The target is Leucine-rich melanocyte differentiation-associated protein-like, from Bilateria.

Target sequence: MFPSLVFGEGIVPQISLAYNELTEIPADFHKHQDSLEILDLSHNKISSLLPLMDFKRLNTLILDNNGLTSHVKFPPLPSLHTLWVNHNNITNLSVFIETVAKCFPNLRFLSMMNNEAAPSYFNGGTVPQYLDYRQYVISRLAKLETLDDRPISKDQREEAERIYGRRQSEDNKGKKKKSSRKKSAQHMENRR

Starting minibinder sequence: MTEQEKGALAIKYMKQFNEYTSAMNQALWAINAKKKGEDYDPDEVQEKLDFLLEESAEFKDKVDEGLKNDDFDLAKETLEEAFELLRMVQ

In silico complex, binder last:
């Protein structure tokens, strides 16, 4: 365990619990909930993260090598800016990213390399599959600045939002226009 | 070294390993694109190779030789070997 910056309390409080075979956050960890900013839980077997819901200052969460699946449950953590989930068992991209978008609306840095859901040279992913993955994630995480240690350029974000935002905007226009009349007509669901 | 300093150093090494993993993907995909005659950004590839191999002239020379001679297997295998050695140090 790495103690937070107790000796230099003017620096970012951080704790590492790596390599402890944990399945859940230790019960006495709530004593850190008002101050902890960086938590390293890498190389554990974490199955429940909901106890972190009261950690209002937590901005960085490292969960590499935990066997997490796409259906991992997170508490809402609006202060979280950095999430690492490398080397897990995330297989369904949309399930995972929708959860991340809901729980971490201010996320700036995401790393999810070495998961089946993140195409790579090493898992047989192709460049087109990787580009589609990247565009999807960028479009769903509005404040993301870096994905898998590659900075997101303004052009990349504009392109991702053009591809996924244009499709969404056209769907919304159709729904709004037909929804105001459609609650009596029920037509749009058949056309999507 | 204090426990706090060990923790900060471990996180720094994890960040560095993330950087190497990302660069390896890009370099290996670019080498495959070059082999197939597909588009790739040669300046970005060179930047990733320089980053991955900056501390080993032997590996860099082998990769450069492979690319010069269109021996794409040599270039890729050399990069994979360098990455494996880096992983063993982490």
């Amino acid at each position: 365990m790495f103690p937070s910056l107790v000796f230099g309390e003017g620096i970012v409080p951080q704790i590492s619990l790596a390599y402890n075979e944990l399945t859940e956050i230790p019960a006495d960890f709530h004593k850190h909930q008002d101050s902890l900013e960086i938590l390293d839980l890498s190389h554990n077997k974490i199955s429940s993260l909901l106890p972190l819901m009261d950690f209002k200052r937590l901005n960085t969460l490292i969960l590499d090598n935990n066997g997490l699946t796409s259906h991992v449950k997170f508490p809402p953590l609006p202060s979280l800016h950095t999430l690492w989930v490398n080397h897990n068992n995330i297989t369904n991209l949309s399930v995972f990213i929708e959860t991340v978008a809901k729980c971490f609306p201010n996320l700036r840095f995401l790393s999810m390399m070495n998961n089946e859901a993140a195409p790579s040279y090493f898992n047989g992913g192709t460049v087109p599959q990787y580009l589609d993955y990247r565009q999807y994630v960028i479009s769903r995480l509005a404040k993301l600045e870096t994905l898998d240690d590659r900075p997101i350029s303004k052009d990349q974000r504009e392109e991702a939002e053009r591809i996924y935002g244009r499709r969404q905007s056209e769907d919304n226009k159709g729904k709004k226009k037909k929804s105001s009349r459609k609650k009596s007509a029920q037509h749009m669901e058949n056309r999507r | 070294m204090t426990e706090q300093e060990k923790g900060a150093l471990a996180i720094k090494y994890m960040k560095q390993f993330n950087e190497y993993t990302s660069a390896m993907n890009q370099a290996l995909w670019a080498i495959n694109a070059k082999k197939k005659g597909e588009d790739y950004d040669p300046d970005e590839v060179q930047e990733k190779l320089d980053f991955l191999l900056e501390e080993s002239a032997e590996f860099k020379d082998k990769v450069d030789e492979g690319l010069k001679n269109d021996d794409f297997d040599l270039a890729k295998e050399t990069l994979e070997e360098a990455f494996e050695l880096l992983r063993m140090v982490q």

Every structure and every effect on binding described here comes from computation, not from experiment.

## Mutant 1: p.Phe17Leu

Q: Binder Phe17, in helix 1, only grazes target His87. What does p.Phe17Leu do to complex formation?

A: Complex formation is predicted to be about unaffected, so the parent sequence stays. Leu17 makes no lasting contact with the target. Binder Met14 also loses target Asp64, and binder Gln26 loses its hydrogen bond to target Arg150. The aromatic ring seems to contribute little.

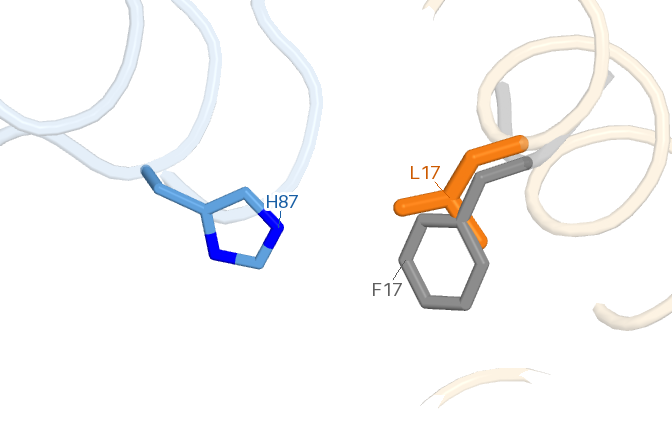
The p.Phe17Leu edit near target His87, with the old side chain gray, the new one orange and target residues blue. In every panel, a dashed line is a polar contact in that particular model; the description keeps to bonds found in a majority of the models.

## Mutant 2: p.Asn18Tyr

Q: Binder Asn18, in helix 1, hydrogen-bonds to target Asn86 and lies against Met113. How does p.Asn18Tyr alter the interaction?

A: The predicted interaction is diminished, and the edit is dropped. Tyr18 touches target Trp84, Asn86 and Met113, but the hydrogen bond is gone and the binder sits differently, with its Met14 leaving Trp84. A compact amide probably fits this polar spot better than a bulky ring.

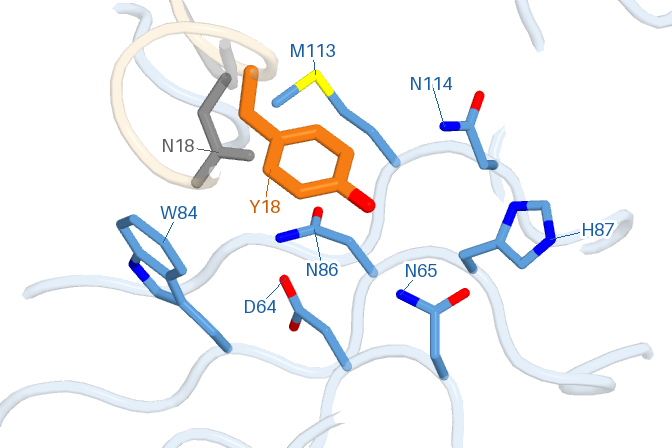
The p.Asn18Tyr edit, with target Trp84, Asn86, Met113 and their neighbours.

## Mutant 3: p.Ile11Met

Q: Binder Ile11, in helix 1, rests on Ile62 in a target strand. Does p.Ile11Met give better affinity than the parent sequence has?

A: No, predicted affinity is poorer, and Ile11 stays. Met11 meets target Asp40 in place of Ile62. Trading a hydrophobic partner for a charged one is likely a poor exchange for a nonpolar side chain.

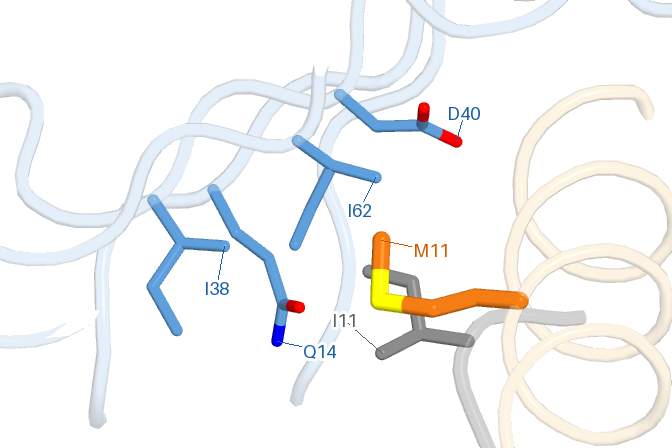
The p.Ile11Met edit, with target Gln14, Ile38, Asp40 and Ile62.

## Mutant 4: p.Gln4Met

Q: Binder Gln4, near the start of helix 1, touches target Leu5. After p.Gln4Met, does binding go down?

A: Yes, it is predicted to go down, so the edit is discarded. Met4 lies against target Ile11 and Gln14 instead. Methionine has about the reach of glutamine but lacks its amide, which may matter beside a loop and strand that offer polar groups.

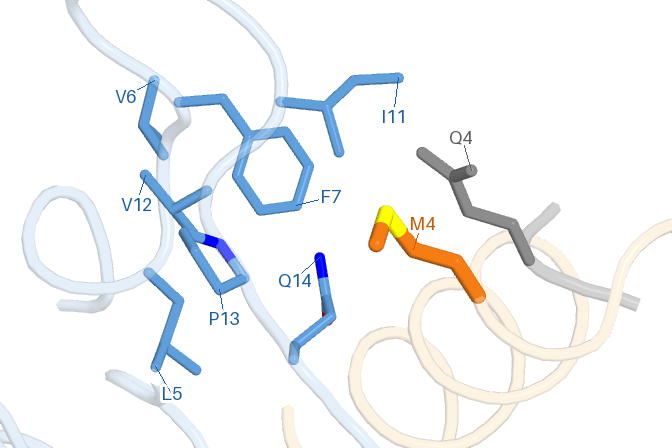
The p.Gln4Met edit, with target Leu5, Ile11, Gln14 and nearby residues.

## Mutant 5: p.Lys15Asn

Q: Binder Lys15, in helix 1, lies on target Trp84 and forms a salt bridge with Asp149. Up, down or flat: binding after p.Lys15Asn?

A: Down, by prediction, and the parent sequence stands. Asn15 touches target Phe2 and Trp84, without the salt bridge. The binder also moves, and its Ser22 loses a hydrogen bond to the backbone of target Asp148. The cost could lie in that displacement more than in the missing charge.

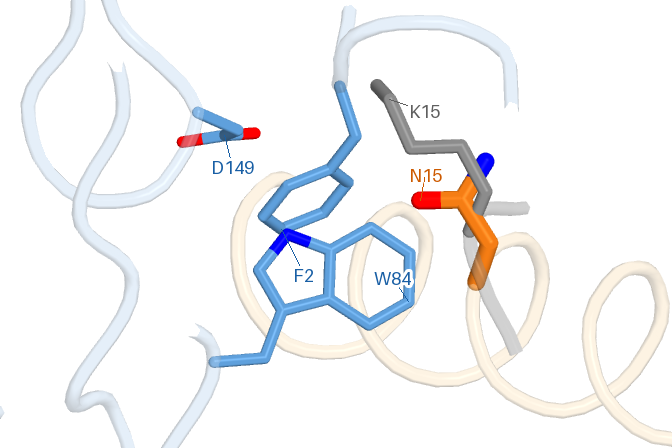
The p.Lys15Asn edit, with target Phe2, Trp84 and Asp149.

## Mutant 6: p.Lys15Leu

Q: Take the same binder Lys15, with its contacts to target Trp84 and Asp149. What does p.Lys15Leu do to complex formation?

A: Complex formation is predicted to be strongly disfavoured, and Lys15 stays. Leu15 reaches target Phe2 and Trp84, seemingly good hydrophobic company, yet the binder is displaced again. Leucine and asparagine both branch at the gamma carbon, a shape that may fit here less easily than lysine's slender chain.

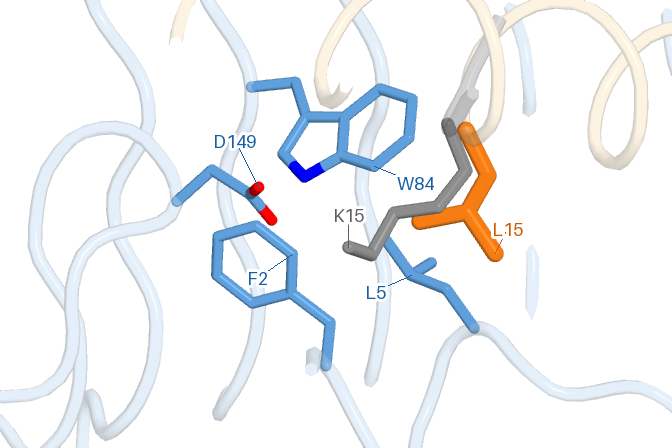
The p.Lys15Leu edit, with target Phe2, Leu5, Trp84 and Asp149.

## Mutant 7: p.Gln4Leu

Q: Return to binder Gln4, next to target Leu5. How does p.Gln4Leu alter the interaction?

A: The modelled interaction is diminished, so this edit is dropped. Like methionine, Leu4 settles against target Ile11 and Gln14. Two differently shaped nonpolar residues fare worse, which suggests that glutamine's polarity is useful here.

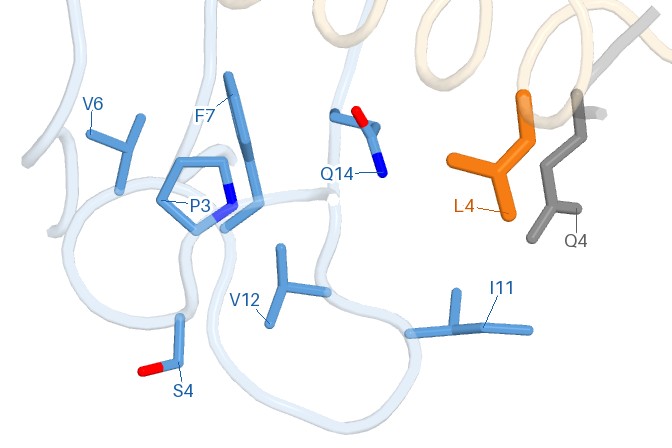
The p.Gln4Leu edit, with target Ile11, Val12, Gln14 and nearby residues.

## Mutant 8: p.Lys48Leu

Q: Binder Lys48, in helix 2, has no persistent contact with the target. Does p.Lys48Leu give better affinity than the parent sequence has?

A: Yes, predicted affinity is better, and this mutant becomes the parent sequence. Leu48 just brushes target Arg150, so removing a positive charge near that arginine may help. Binder Gln26 loses its hydrogen bond to Arg150, while binder Phe83 gains contact with target Phe122. That aromatic contact also appears in mutants that fare worse, so it is unlikely to be the whole explanation.

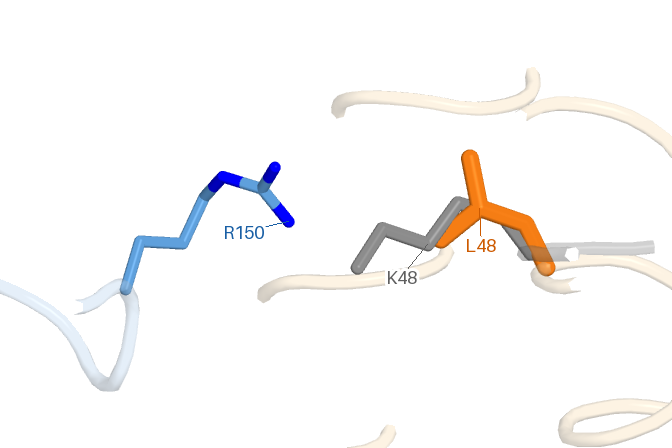
The p.Lys48Leu edit, with target Arg150.

## Mutant 9: p.Ser22Tyr

Q: Binder Ser22, in helix 1, hydrogen-bonds to the backbone of target Asp148. Does binding fall after p.Ser22Tyr?

A: Yes, it is predicted to fall sharply, and Ser22 stays. Tyr22 gives up the hydrogen bond and leans on target Arg150. That arginine loses both its contact with binder Gln26 and its salt bridge with binder Glu44. The ring probably crowds this loop.

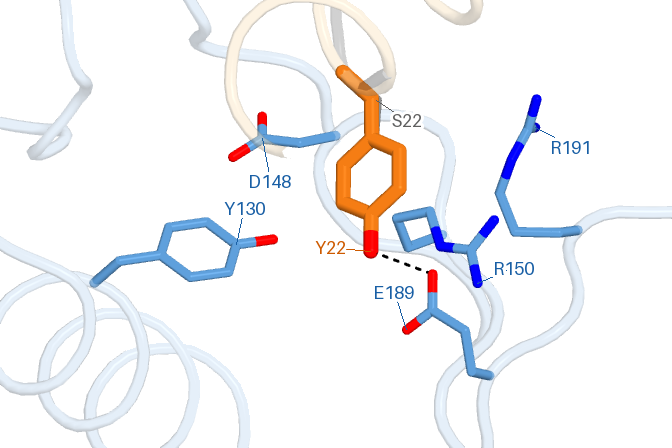
The p.Ser22Tyr edit, with the old binder laid onto the new pose and target Tyr130, Asp148 and Arg150 among the residues drawn.

## Mutant 10: p.Leu28Met

Q: Binder Leu28, in helix 1, lies against Tyr121 and Phe122 in a target loop. Up, down or flat: binding after p.Leu28Met?

A: Up, by prediction, and Met28 joins Leu48 in the parent sequence. Met28 keeps target Tyr121, but it loses Phe122, as do binder Asn25 and Phe83. A flexible, sulfur-bearing chain may sit more comfortably on the tyrosine ring, though the contacts alone do not explain the gain.

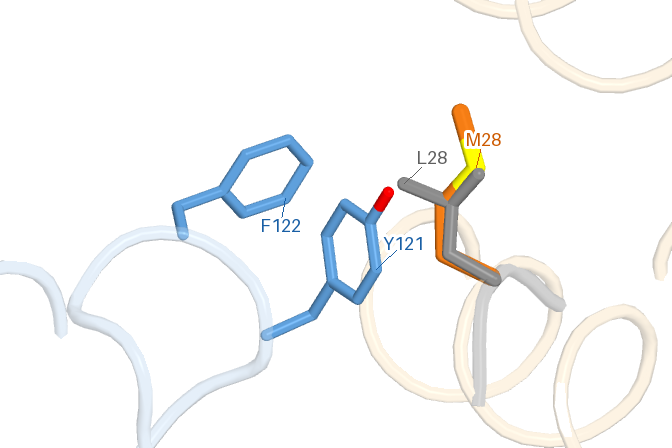
The p.Leu28Met edit, with target Tyr121 and Phe122.

## Mutant 11: p.Ser22Asn

Q: Binder Ser22 still holds its hydrogen bond to the backbone of target Asp148. What does p.Ser22Asn do to complex formation?

A: Complex formation is predicted to be strongly disfavoured, and the edit is discarded. Asn22 preserves that bond, but the hydrogen bond from binder Asn18 to target Asn86 disappears, along with the salt bridge from binder Glu44 to target Arg150. Even modest extra bulk here seems to disturb other pairings.

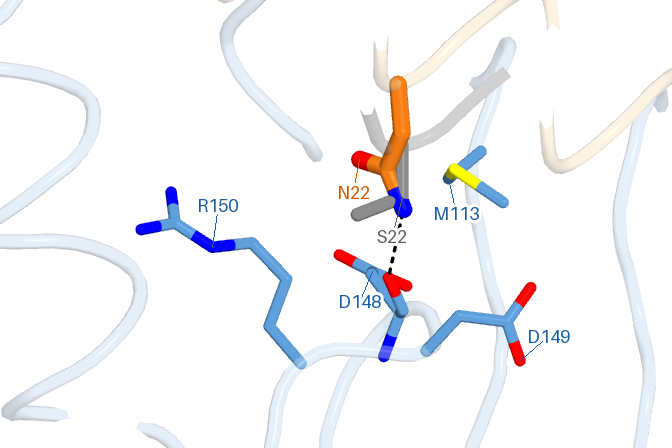
The p.Ser22Asn edit, with target Met113, Asp148, Asp149 and Arg150.

## Mutant 12: p.Ile11Ala

Q: In the current parent sequence, binder Ile11 touches target Asp40 and Ile62. How does p.Ile11Ala alter the interaction?

A: The predicted interaction is greatly diminished, so Ile11 remains. Ala11 makes only a glancing contact with target Leu5, the binder changes position, and its Asn18 loses the hydrogen bond to target Asn86. Neither methionine nor alanine keeps hold of target Ile62, which suggests that isoleucine's size and shape help seat the helix.

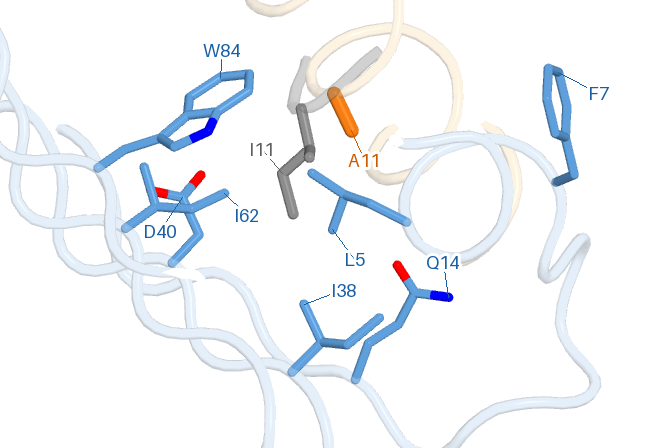
The p.Ile11Ala edit, with target Leu5, Asp40, Ile62, Trp84 and nearby residues.

## Mutant 13: p.Gly37Asp

Q: Binder Gly37 sits in the loop after helix 1 and makes no lasting target contact. Does p.Gly37Asp give better affinity than the parent sequence has?

A: Yes, predicted affinity is far better, and Asp37 is carried into the parent sequence. It has no lasting target contact either. Elsewhere, binder Thr21 and Asn25 gain contact with target Phe122, and the backbone of binder Gln4 hydrogen-bonds to target Gln14. Binder Ile11 leaves target Asp40, and the salt bridge from binder Glu44 to target Arg150 is lost. The effect appears indirect: replacing a flexible glycine may alter the loop and how the helices are presented.

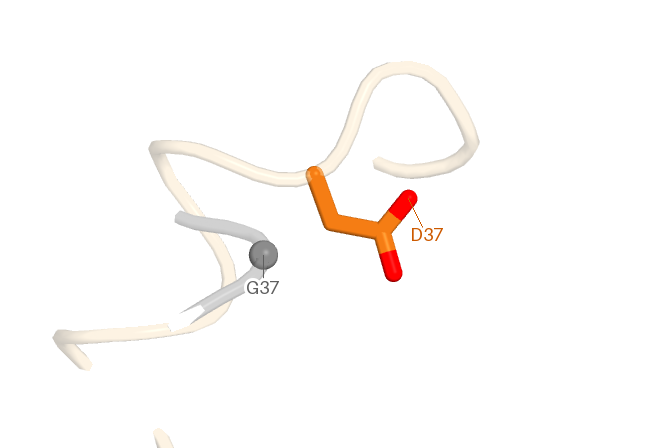
The p.Gly37Asp edit, with no target residue close enough to be drawn.

## Mutant 14: p.Lys15Ala

Q: Binder Lys15 now touches target Phe2 and Trp84 and keeps its salt bridge with Asp149. Does binding go down after p.Lys15Ala?

A: No, it is predicted to stay about level, and the parent sequence is retained. Ala15 touches only target Trp84, while binder Asp64 gains a hydrogen bond to target Tyr19. The salt bridge therefore looks dispensable, at least in this background. Asparagine and leucine, tried in the starting sequence, probably suffered more from their shape than from lacking a charge.

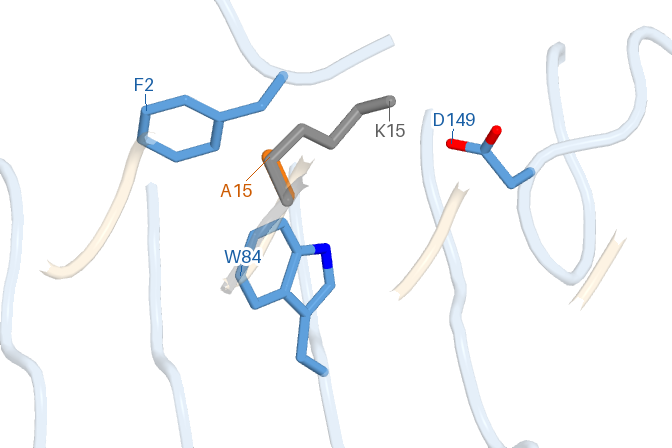
The p.Lys15Ala edit, with target Phe2, Trp84 and Asp149.

## Mutant 15: p.Ser22Ala

Q: Consider binder Ser22 and its hydrogen bond to the backbone of target Asp148. Up, down or flat: binding after p.Ser22Ala?

A: Flat, by prediction, so Ser22 stays. Ala22 lightly brushes target Met113, Asp148, Asp149 and Arg150. Alanine loses the bond at no evident cost, whereas asparagine keeps it and fares far worse. Small size seems to be what matters.

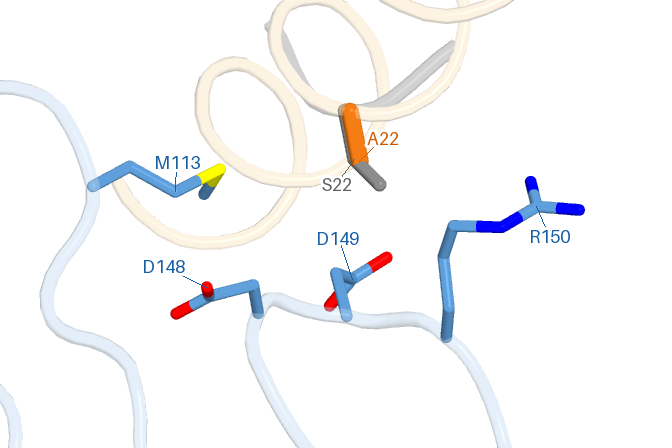
The p.Ser22Ala edit, with target Met113, Asp148, Asp149 and Arg150.

## What this target wants

The best design is mutant 13, which carries p.Leu28Met, p.Gly37Asp and p.Lys48Leu. It is predicted to bind far better than the starting design, and its interface is modelled with confidence.

Final sequence: MTEQEKGALAIKYMKQFNEYTSAMNQAMWAINAKKKDEDYDPDEVQELLDFLLEESAEFKDKVDEGLKNDDFDLAKETLEEAFELLRMVQ

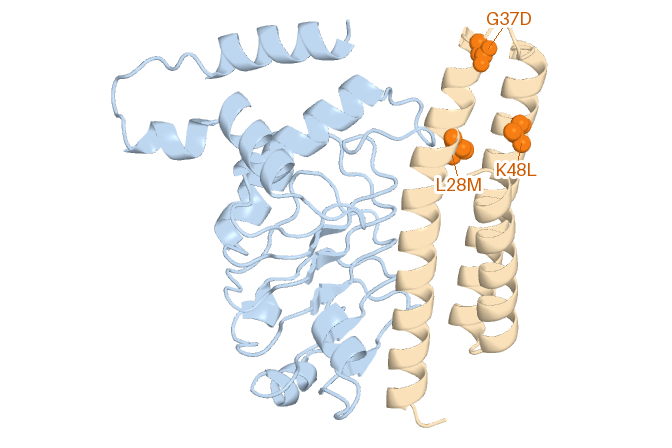
The whole final complex, with the target pale blue, the binder pale orange and the side chains that differ from the start as orange spheres.

Binder helix 1 carries most of the modelled interface. The predictions favour glutamine at position 4, whose side chain hydrogen-bonds to the backbone of target Val12 in the final complex. They favour isoleucine at 11, against target Leu5, Ile62 and Trp84, and asparagine at 18, paired with target Asn86. Position 15 accepts lysine or alanine, and position 22 calls for a small residue, serine or alanine.

Further along, methionine is preferred to leucine at binder position 28, and it meets both target Tyr121 and Phe122 in the final complex. Binder Met24, Asn25 and Trp29 engage the same target loop, while Leu49, Leu53 and Ser56 join from helix 2. Binder Lys60, Asp64 and Lys68 reach a polar patch formed by target Tyr19, His43, Asn65 and His87. None of these supporting positions was edited, so their preferences are untested.

The predictions also favour leucine at binder position 48, near target Arg150, and aspartate at 37, away from the contact surface. They argue against methionine or leucine at 4, methionine or alanine at 11, asparagine or leucine at 15, a bulky ring at 18, and side chains larger than serine at 22.